Residue changes in a nanobody against a putative pterin-4-alpha-carbinolamine dehydratase

The target is a putative pterin-4-alpha-carbinolamine dehydratase from Streptosporangiales; the sequence may be one domain of it.

Target sequence: MSDLLTPEQVAQFLQDVEGWDGGPERISRTVVVPEAELEDLIARVMEAADHIDHHPAVEREGDHVTFVNWTHSAGGVTVLDFELARQINAILAGADPSA

Starting nanobody (VHH), numbered sequentially along the chain: QVQLQESGGGLVQAGGSLRLSCAASGRISDFLVVGWFRQAPGTEREFVAAIFIASGNTYYADSVKGRFTISIDKAKNTVYLQMNSLKPEDTAVYYCAAEQLDGSGRLKEYWGQGTQVTVSS

Predicted starting complex, target first:
């Protein structure tokens, strides 16, 4: 499963993961999350990543956080990076601080 | 040591169907992901389909979406690739691959030997 996706397959799978963009070398999503909730969000993302042994890079700037997915051993994007993206999206969809 | 054994390949006319099987010697519930790749002569191996065991999420290459279905039977310890509306372009050796965490927490990858699918026009 660590074989690279083709550039066409990456473009295809990007259409299925809301908010993610990028290309065959990496995919990313930036979200705005209140700073008070940021550590909990990242912890939940890393817990999901542990289950598939595949972790995003996390870049922070104030209330902006960017998740960057790529498979180091393959040198680019694999199906693991899209499973991680779907799991991050599911966490974000359930993370409603107004509730 | 996990072993993967493909079966179900063969010769079929265009428009026909085949079901590939990937039998695992270990428990299928212990895998993170199981999937299929294919390689035609003179080409690079390409992703076809995958299923993530815990989430149930499936992924398909556009070239097979709507025609191929990946599924699992945990009781039989087997992953299937149902291939419908086959085209000559689907002719390839199909490989089953799986990934699971070993006892040290490292991801370990397993590959089958491959099964030939030939689609005649």

All structures and binding effects described here are computed predictions; none has been measured.

1. The first variant carries F52M, in CDR2 of the binder, and is predicted to bind worse than the parent sequence. Phe52 packs against Val79, Leu80 and Glu83 of the target. Met52 keeps Leu80 and Glu83 but loses Val79. Elsewhere, the binder's Tyr59 gives up its hydrogen bond to the backbone of the target's Glu83, and Glu109 exchanges a hydrogen bond to Ser2 with Glu99. The likely reason is that methionine, though nonpolar, lacks the aromatic ring that fills this site. The parent sequence is kept.

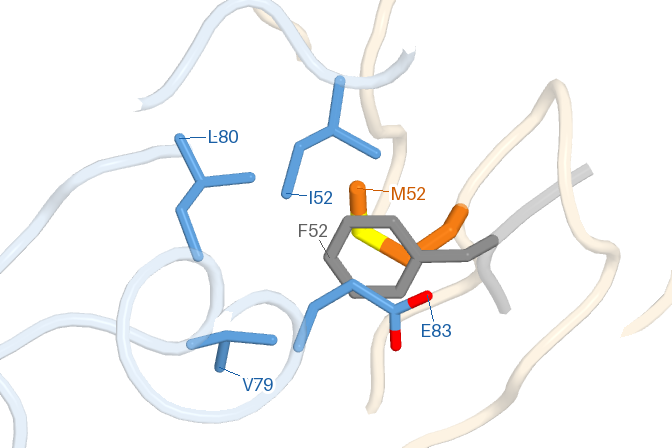
Close-up of F52M, with the old side chain in gray, the new one in orange, and the target's Ile52, Val79, Leu80 and Glu83 in blue. Throughout, dashed lines are the polar contacts of just the one model drawn; a bond that most other predictions lack is treated as absent in the text.

2. F52L tests the same CDR2 position and comes out far behind the parent sequence in the prediction. The model does not settle on a trustworthy placement for this variant, so there are no new contacts to compare with the packing of Phe52 on the target's Val79, Leu80 and Glu83. Leucine is nonpolar but smaller than phenylalanine, and a plausible inference is that it leaves part of this surface unfilled. The parent sequence stays unchanged.

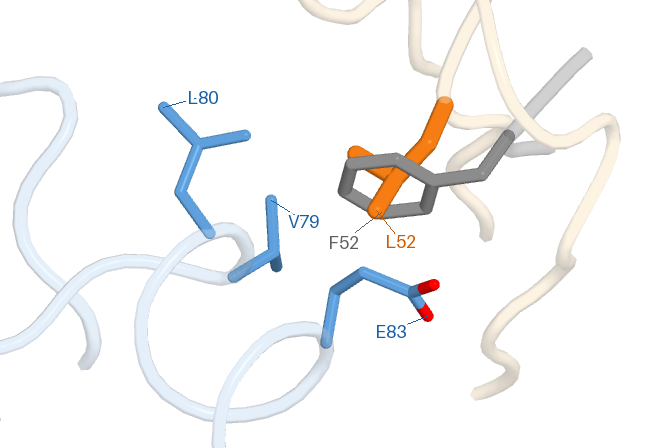
Close-up of F52L, with the target's Val79, Leu80 and Glu83.

3. E99W, in CDR3, brings a large predicted loss. In the parent sequence, the side chain of Glu99 hydrogen-bonds to the backbone of the target's Met1 and Ser2 and also packs against Met1. With Trp99 the predicted complex is too uncertain for its contacts to be read. Tryptophan is much bulkier than glutamate and mostly nonpolar, so it probably fits poorly where a smaller polar side chain was serving the start of the target chain. The change is not carried forward.

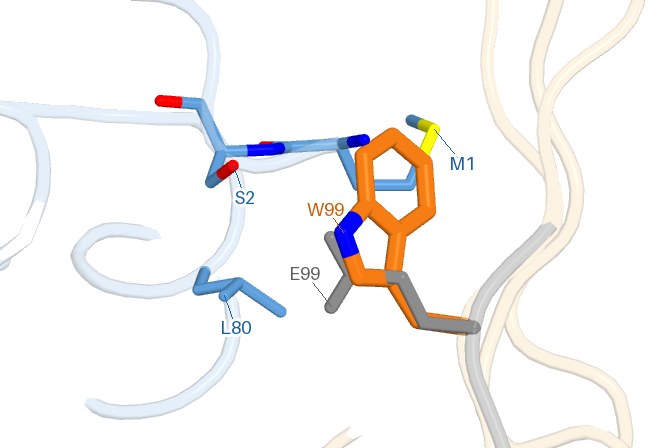
Close-up of E99W, laid onto the parent's pose, with the target's Met1, Ser2 and Leu80.

4. A97F, also in CDR3, is predicted to bind much worse than the parent sequence. Ala97 makes only a glancing contact with the target's Met1, so little direct interaction is at stake. The variant nevertheless yields no reliable complex, and what Phe97 would touch remains unknown. Size is the obvious difference: a small methyl side chain gives way to a large aromatic ring, which may not be accommodated here. Ala97 remains in the parent sequence.

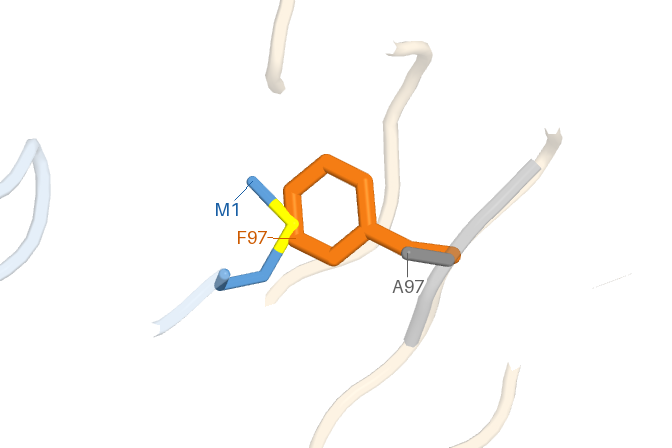
Close-up of A97F, laid onto the parent's pose, with the target's Met1.

5. Y59R replaces a central CDR2 residue and falls far behind in the prediction. Tyr59 packs against the target's Phe13, Val79, Phe82, Glu83 and Arg86, and hydrogen-bonds to both the side chain and the backbone of Glu83. No dependable placement emerges for Arg59. An arginine could in principle pair with the acidic Glu83, but it gives up the aromatic ring that sits among Phe13, Val79 and Phe82, and it brings a positive charge towards the target's Arg86. That trade probably explains the loss, and Tyr59 is retained.

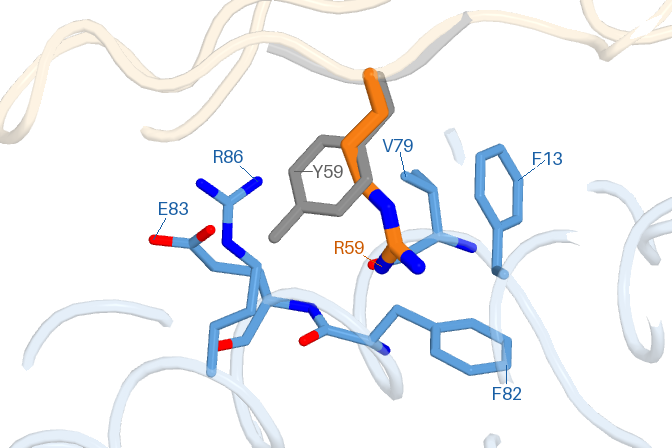
Close-up of Y59R, laid onto the parent's pose, with the target's Phe13, Val79, Phe82, Glu83 and Arg86.

6. F52Q returns to CDR2 position 52, and a large predicted loss follows. Phe52 has its nonpolar ring against the target's Val79 and Leu80, with Glu83 alongside. For Gln52 the model offers no pose firm enough to interpret. Glutamine is polar and has no ring, so it is poorly suited to covering a valine and a leucine; this is an inference, since the new contacts cannot be seen. The parent sequence keeps Phe52.

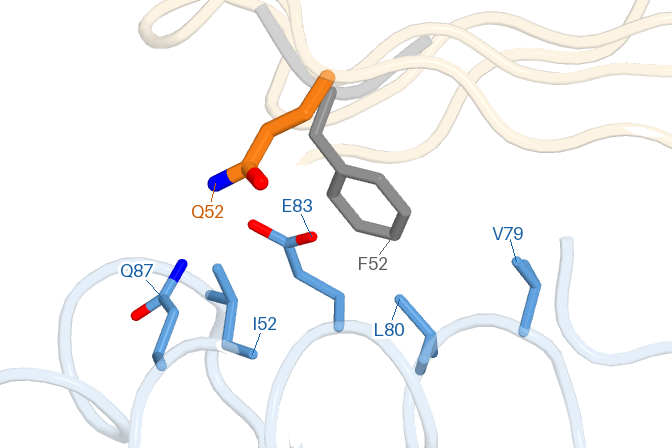
Close-up of F52Q, laid onto the parent's pose, with the target's Ile52, Val79, Leu80, Glu83 and Gln87.

7. F52R puts a positive charge at the same position, and the variant is predicted to bind far worse than the parent sequence. The target's Glu83 lies within reach of Phe52, so an attraction between opposite charges might seem possible. The prediction gives it no support: the complex is not confidently placed, and no salt bridge can be claimed. The probable cost is setting a charged side chain against the nonpolar Val79 and Leu80. The change is dropped.

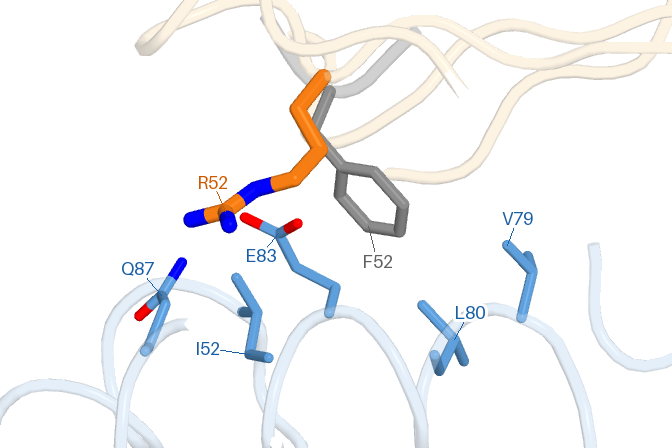
Close-up of F52R, laid onto the parent's pose, with the target's Ile52, Val79, Leu80, Glu83 and Gln87.

8. N57I, in CDR2, comes out far ahead in the prediction and becomes part of the parent sequence. The gain arrives despite a shorter list of contacts. Asn57 hydrogen-bonds to the target's Glu83 and Arg86 and packs against both, whereas Ile57 only packs against Arg86. The binder's Phe52 also loses Val79, Ser55 its hydrogen bond to Glu83, and Tyr59 its packing on Arg86, while Glu99 gains a hydrogen bond to Ser2. These contacts do not account for the size of the gain. One inference is that a nonpolar side chain pays less than asparagine for being shielded from water.

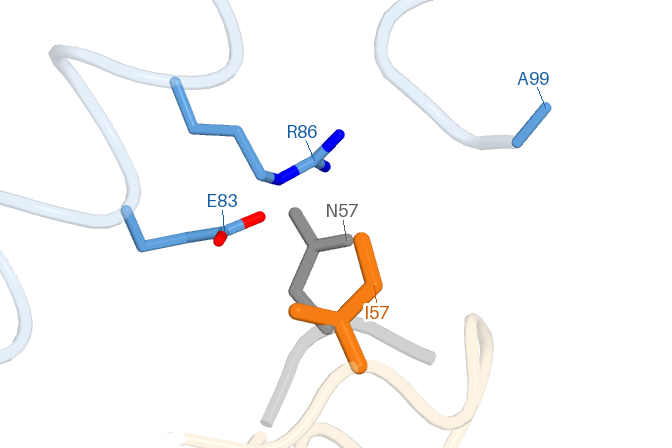
Close-up of N57I, with the target's Glu83, Arg86 and Ala99.

9. I57F changes the same residue again and is predicted to bind better than the parent sequence, so Phe57 is carried forward. The contact itself reads the same before and after: Ile57 packs against the target's Arg86, and so does Phe57. No other contact is listed as gained or lost. An aromatic ring can interact favorably with a positively charged side chain, which may be the source of the improvement, but the unchanged contacts neither prove nor exclude it.

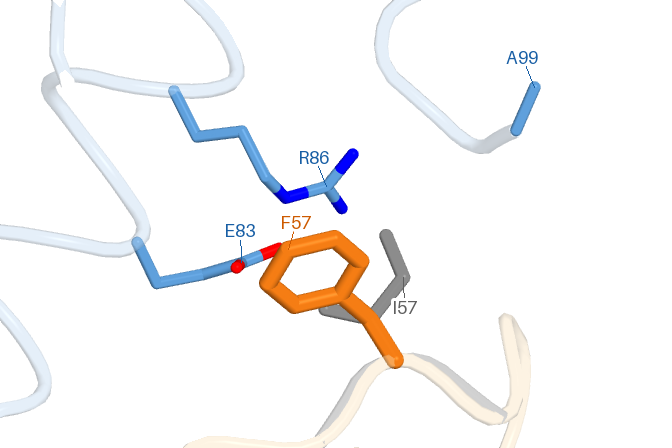
Close-up of I57F, with the target's Glu83, Arg86 and Ala99.

10. E99N, in CDR3, gives a further predicted gain, and Asn99 joins the parent sequence. Just before this change, Glu99 packs against the target's Met1 and its side chain hydrogen-bonds to the backbone of Ser2. Asn99 keeps the packing on Met1, and its side chain now hydrogen-bonds to the backbone of Met1 instead. The number of interactions is therefore much the same. Asparagine is shorter than glutamate and uncharged, so it may keep a useful polar contact without the cost of partly burying a negative charge.

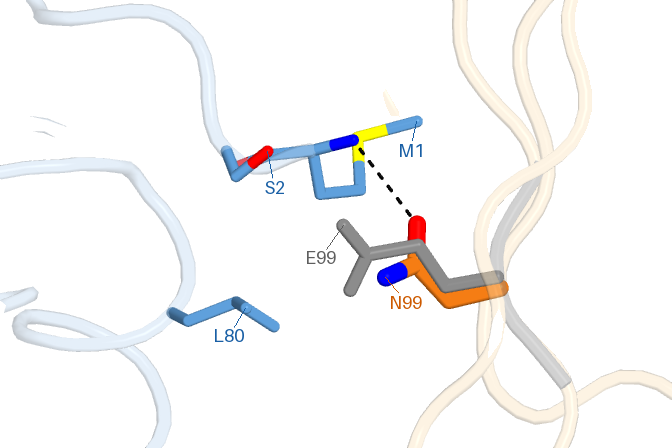
Close-up of E99N, with the target's Met1, Ser2 and Leu80.

11. G35D, in CDR1, drops far behind the parent sequence in the prediction. Gly35 has no side chain to speak of and only grazes the target's Met1. Asp35 makes an equally slight contact, now with Val79, and the binder's Asn99 loses its hydrogen bond to the backbone of Met1. A charged side chain beside a nonpolar valine has little to gain, and the added bulk may disturb its surroundings, which would fit the lost hydrogen bond. Gly35 is kept.

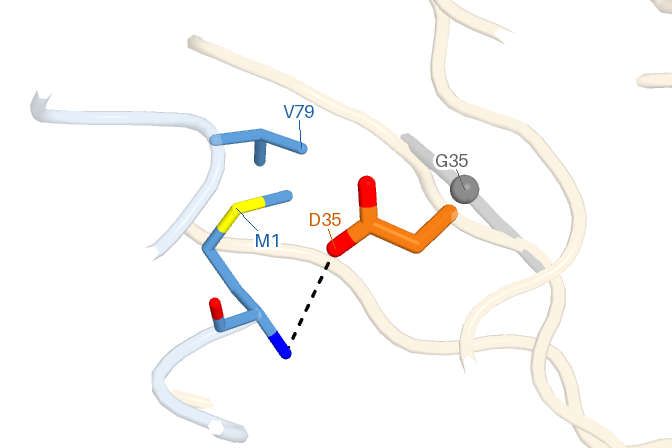
Close-up of G35D, with the target's Met1 and Val79.

12. F57W enlarges the aromatic side chain in CDR2, with a large predicted loss. Trp57 still packs against the target's Arg86, as Phe57 does, and the binder's Lys65 even gains a salt bridge with Asp16. Neither observation explains the result. Since both residues are aromatic, a ring beside Arg86 is evidently not sufficient in the model; the greater size of tryptophan may be the problem, though no listed contact shows a clash. Phe57 remains in place.

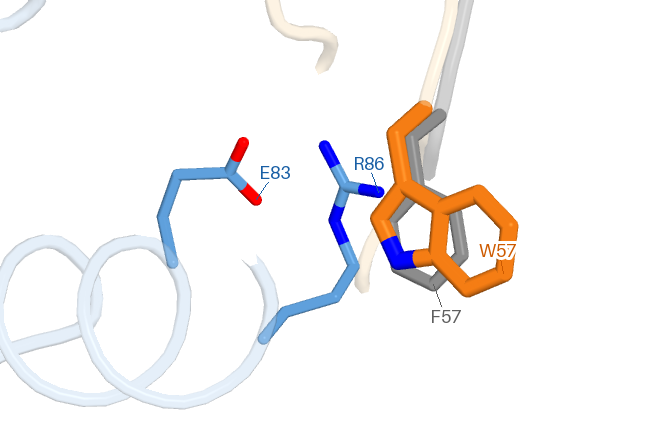
Close-up of F57W, with the target's Glu83 and Arg86.

13. L101F, in CDR3, leaves predicted binding about level with the parent sequence, which is retained. Leu101 merely grazes the target's His51, Ile52 and Asp53. Phe101 packs properly against all three, so the larger ring does create more contact. The prediction assigns that contact no clear value. Perhaps the extra packing is offset by a cost elsewhere, but nothing in the contacts identifies one.

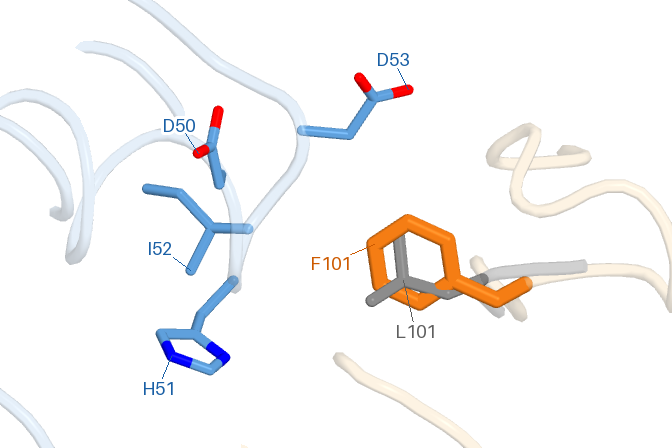
Close-up of L101F, with the target's Asp50, His51, Ile52 and Asp53.

14. L32I, in CDR1, is predicted to bind worse than the parent sequence. Leu32 and Ile32 both pack against the target's Ile52, and the two side chains are equally nonpolar and contain the same number of atoms. What differs is their branching. The one listed loss lies in CDR3, where the backbone of the binder's Leu107 no longer hydrogen-bonds to the target's Asp53. The altered shape at position 32 may have unsettled that neighboring interaction, but this is tentative. Leu32 is retained.

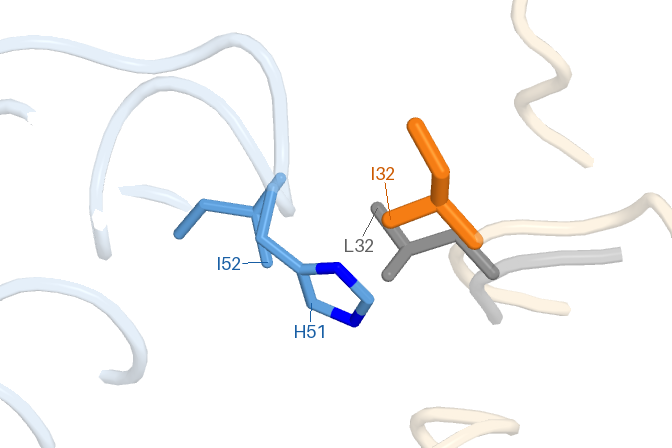
Close-up of L32I, with the target's His51 and Ile52.

15. F57L, in CDR2, comes out far behind in the prediction. Leu57 preserves the packing on the target's Arg86, but the binder's Tyr59 loses its packing on Phe82 and its hydrogen bond to the backbone of Glu83. Leucine is nonpolar like phenylalanine but smaller and without a ring, so it may support this part of the interface less well. The damage appears in the contacts of Tyr59 rather than in those of the changed residue. Phe57 stays.

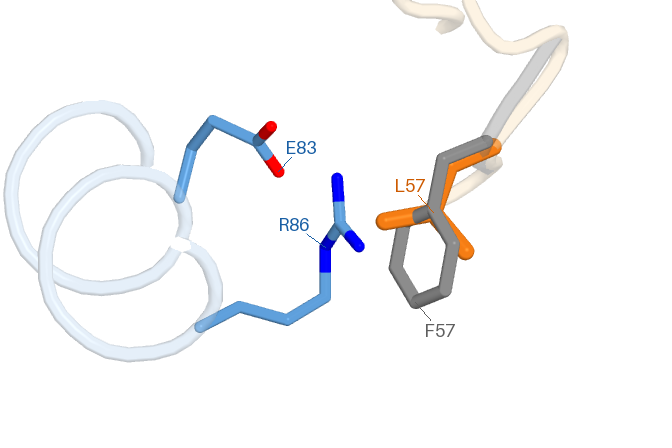
Close-up of F57L, with the target's Glu83 and Arg86.

16. F52Y adds a single hydroxyl group to the CDR2 ring, and the predicted loss is large. In the current parent sequence, Phe52 packs against the target's Leu80 and Glu83. The model finds no convincing placement for the variant, so whether Tyr52 makes a new hydrogen bond cannot be judged. The ring is preserved, which points to the added polar group, or the space it needs, as the likely difficulty beside Leu80. The parent sequence is unchanged.

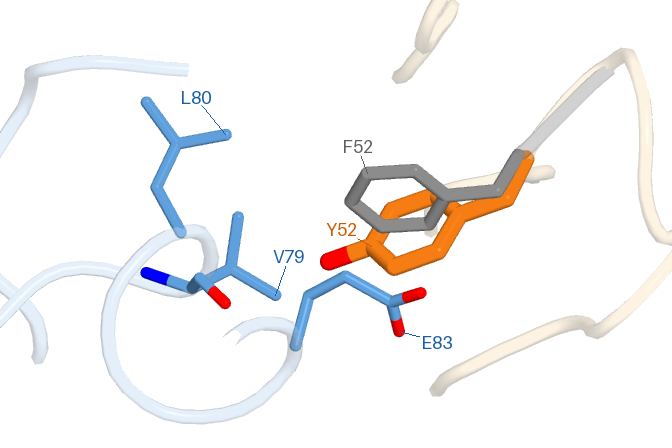
Close-up of F52Y, laid onto the parent's pose, with the target's Val79, Leu80 and Glu83.

17. V33E, in CDR1, is predicted to bind far worse than the parent sequence. Val33 and Glu33 both pack against the target's Met1, but the whole pose shifts. The binder's Phe52 regains Val79, and Ser55 gains a hydrogen bond to Glu83 and packing on Arg86. In exchange, Phe37 loses its packing on Asp3, Arg45 its salt bridge with Asp3, and Phe47 its packing on Leu5. A negative charge replacing a small nonpolar side chain is the probable cause of the shift. Val33 is kept.

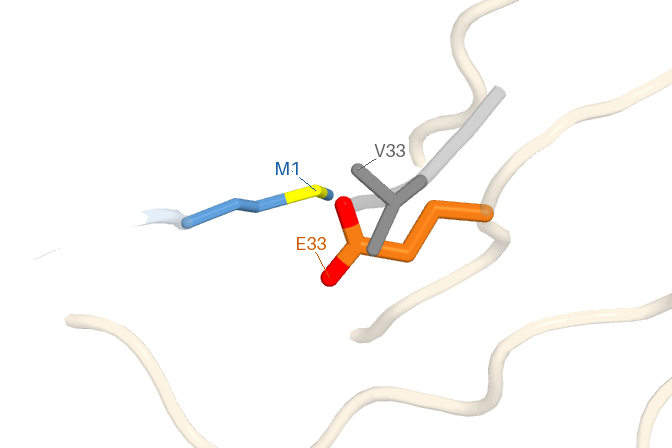
Close-up of V33E, with the target's Met1.

The best design therefore differs from the starting nanobody at two positions, N57F and E99N, and is predicted to bind far better than it.

Best design: QVQLQESGGGLVQAGGSLRLSCAASGRISDFLVVGWFRQAPGTEREFVAAIFIASGFTYYADSVKGRFTISIDKAKNTVYLQMNSLKPEDTAVYYCAANQLDGSGRLKEYWGQGTQVTVSS

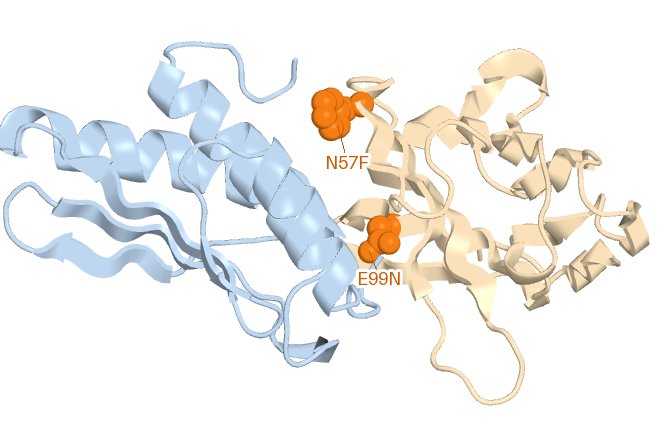
The whole complex of the best design, with the target in pale blue, the binder in pale orange, and the side chains that differ from the start as orange spheres.

What this target wants from a binder

The predictions favor a CDR2 built from aromatic side chains against the target's helix around Val79 to Arg86. Position 52 wants phenylalanine: methionine is the mildest loss there, while leucine, glutamine, arginine and tyrosine all fall far behind. Position 57 favors phenylalanine beside Arg86; isoleucine improves on asparagine, but tryptophan and leucine are much worse than phenylalanine. Position 59 favors tyrosine, which combines nonpolar packing with hydrogen bonds to Glu83, although arginine is the only alternative tried.

At the start of the target chain, position 99 favors a compact, uncharged polar residue. Asparagine is predicted to be better than glutamate, and tryptophan is far worse than glutamate. Positions 33, 35 and 97 appear to want their small original residues, valine, glycine and alanine, though each rests on one variant. Near the target's Ile52, leucine is preferred to isoleucine at position 32, while position 101 accepts leucine or phenylalanine equally.

Several framework contacts also hold the modelled interface together, including Phe47 against Leu5, Phe13 and Val79, and Arg45 with Asp3. They are worth preserving, but no variant changes them directly, so their individual importance is untested. The main things to avoid are charges introduced at positions 33, 35, 52 and 59, and bulk at 97 and 99. Contact counting is also a poor guide here: N57I loses contacts and gains predicted affinity, while L101F adds contacts and gains nothing clear.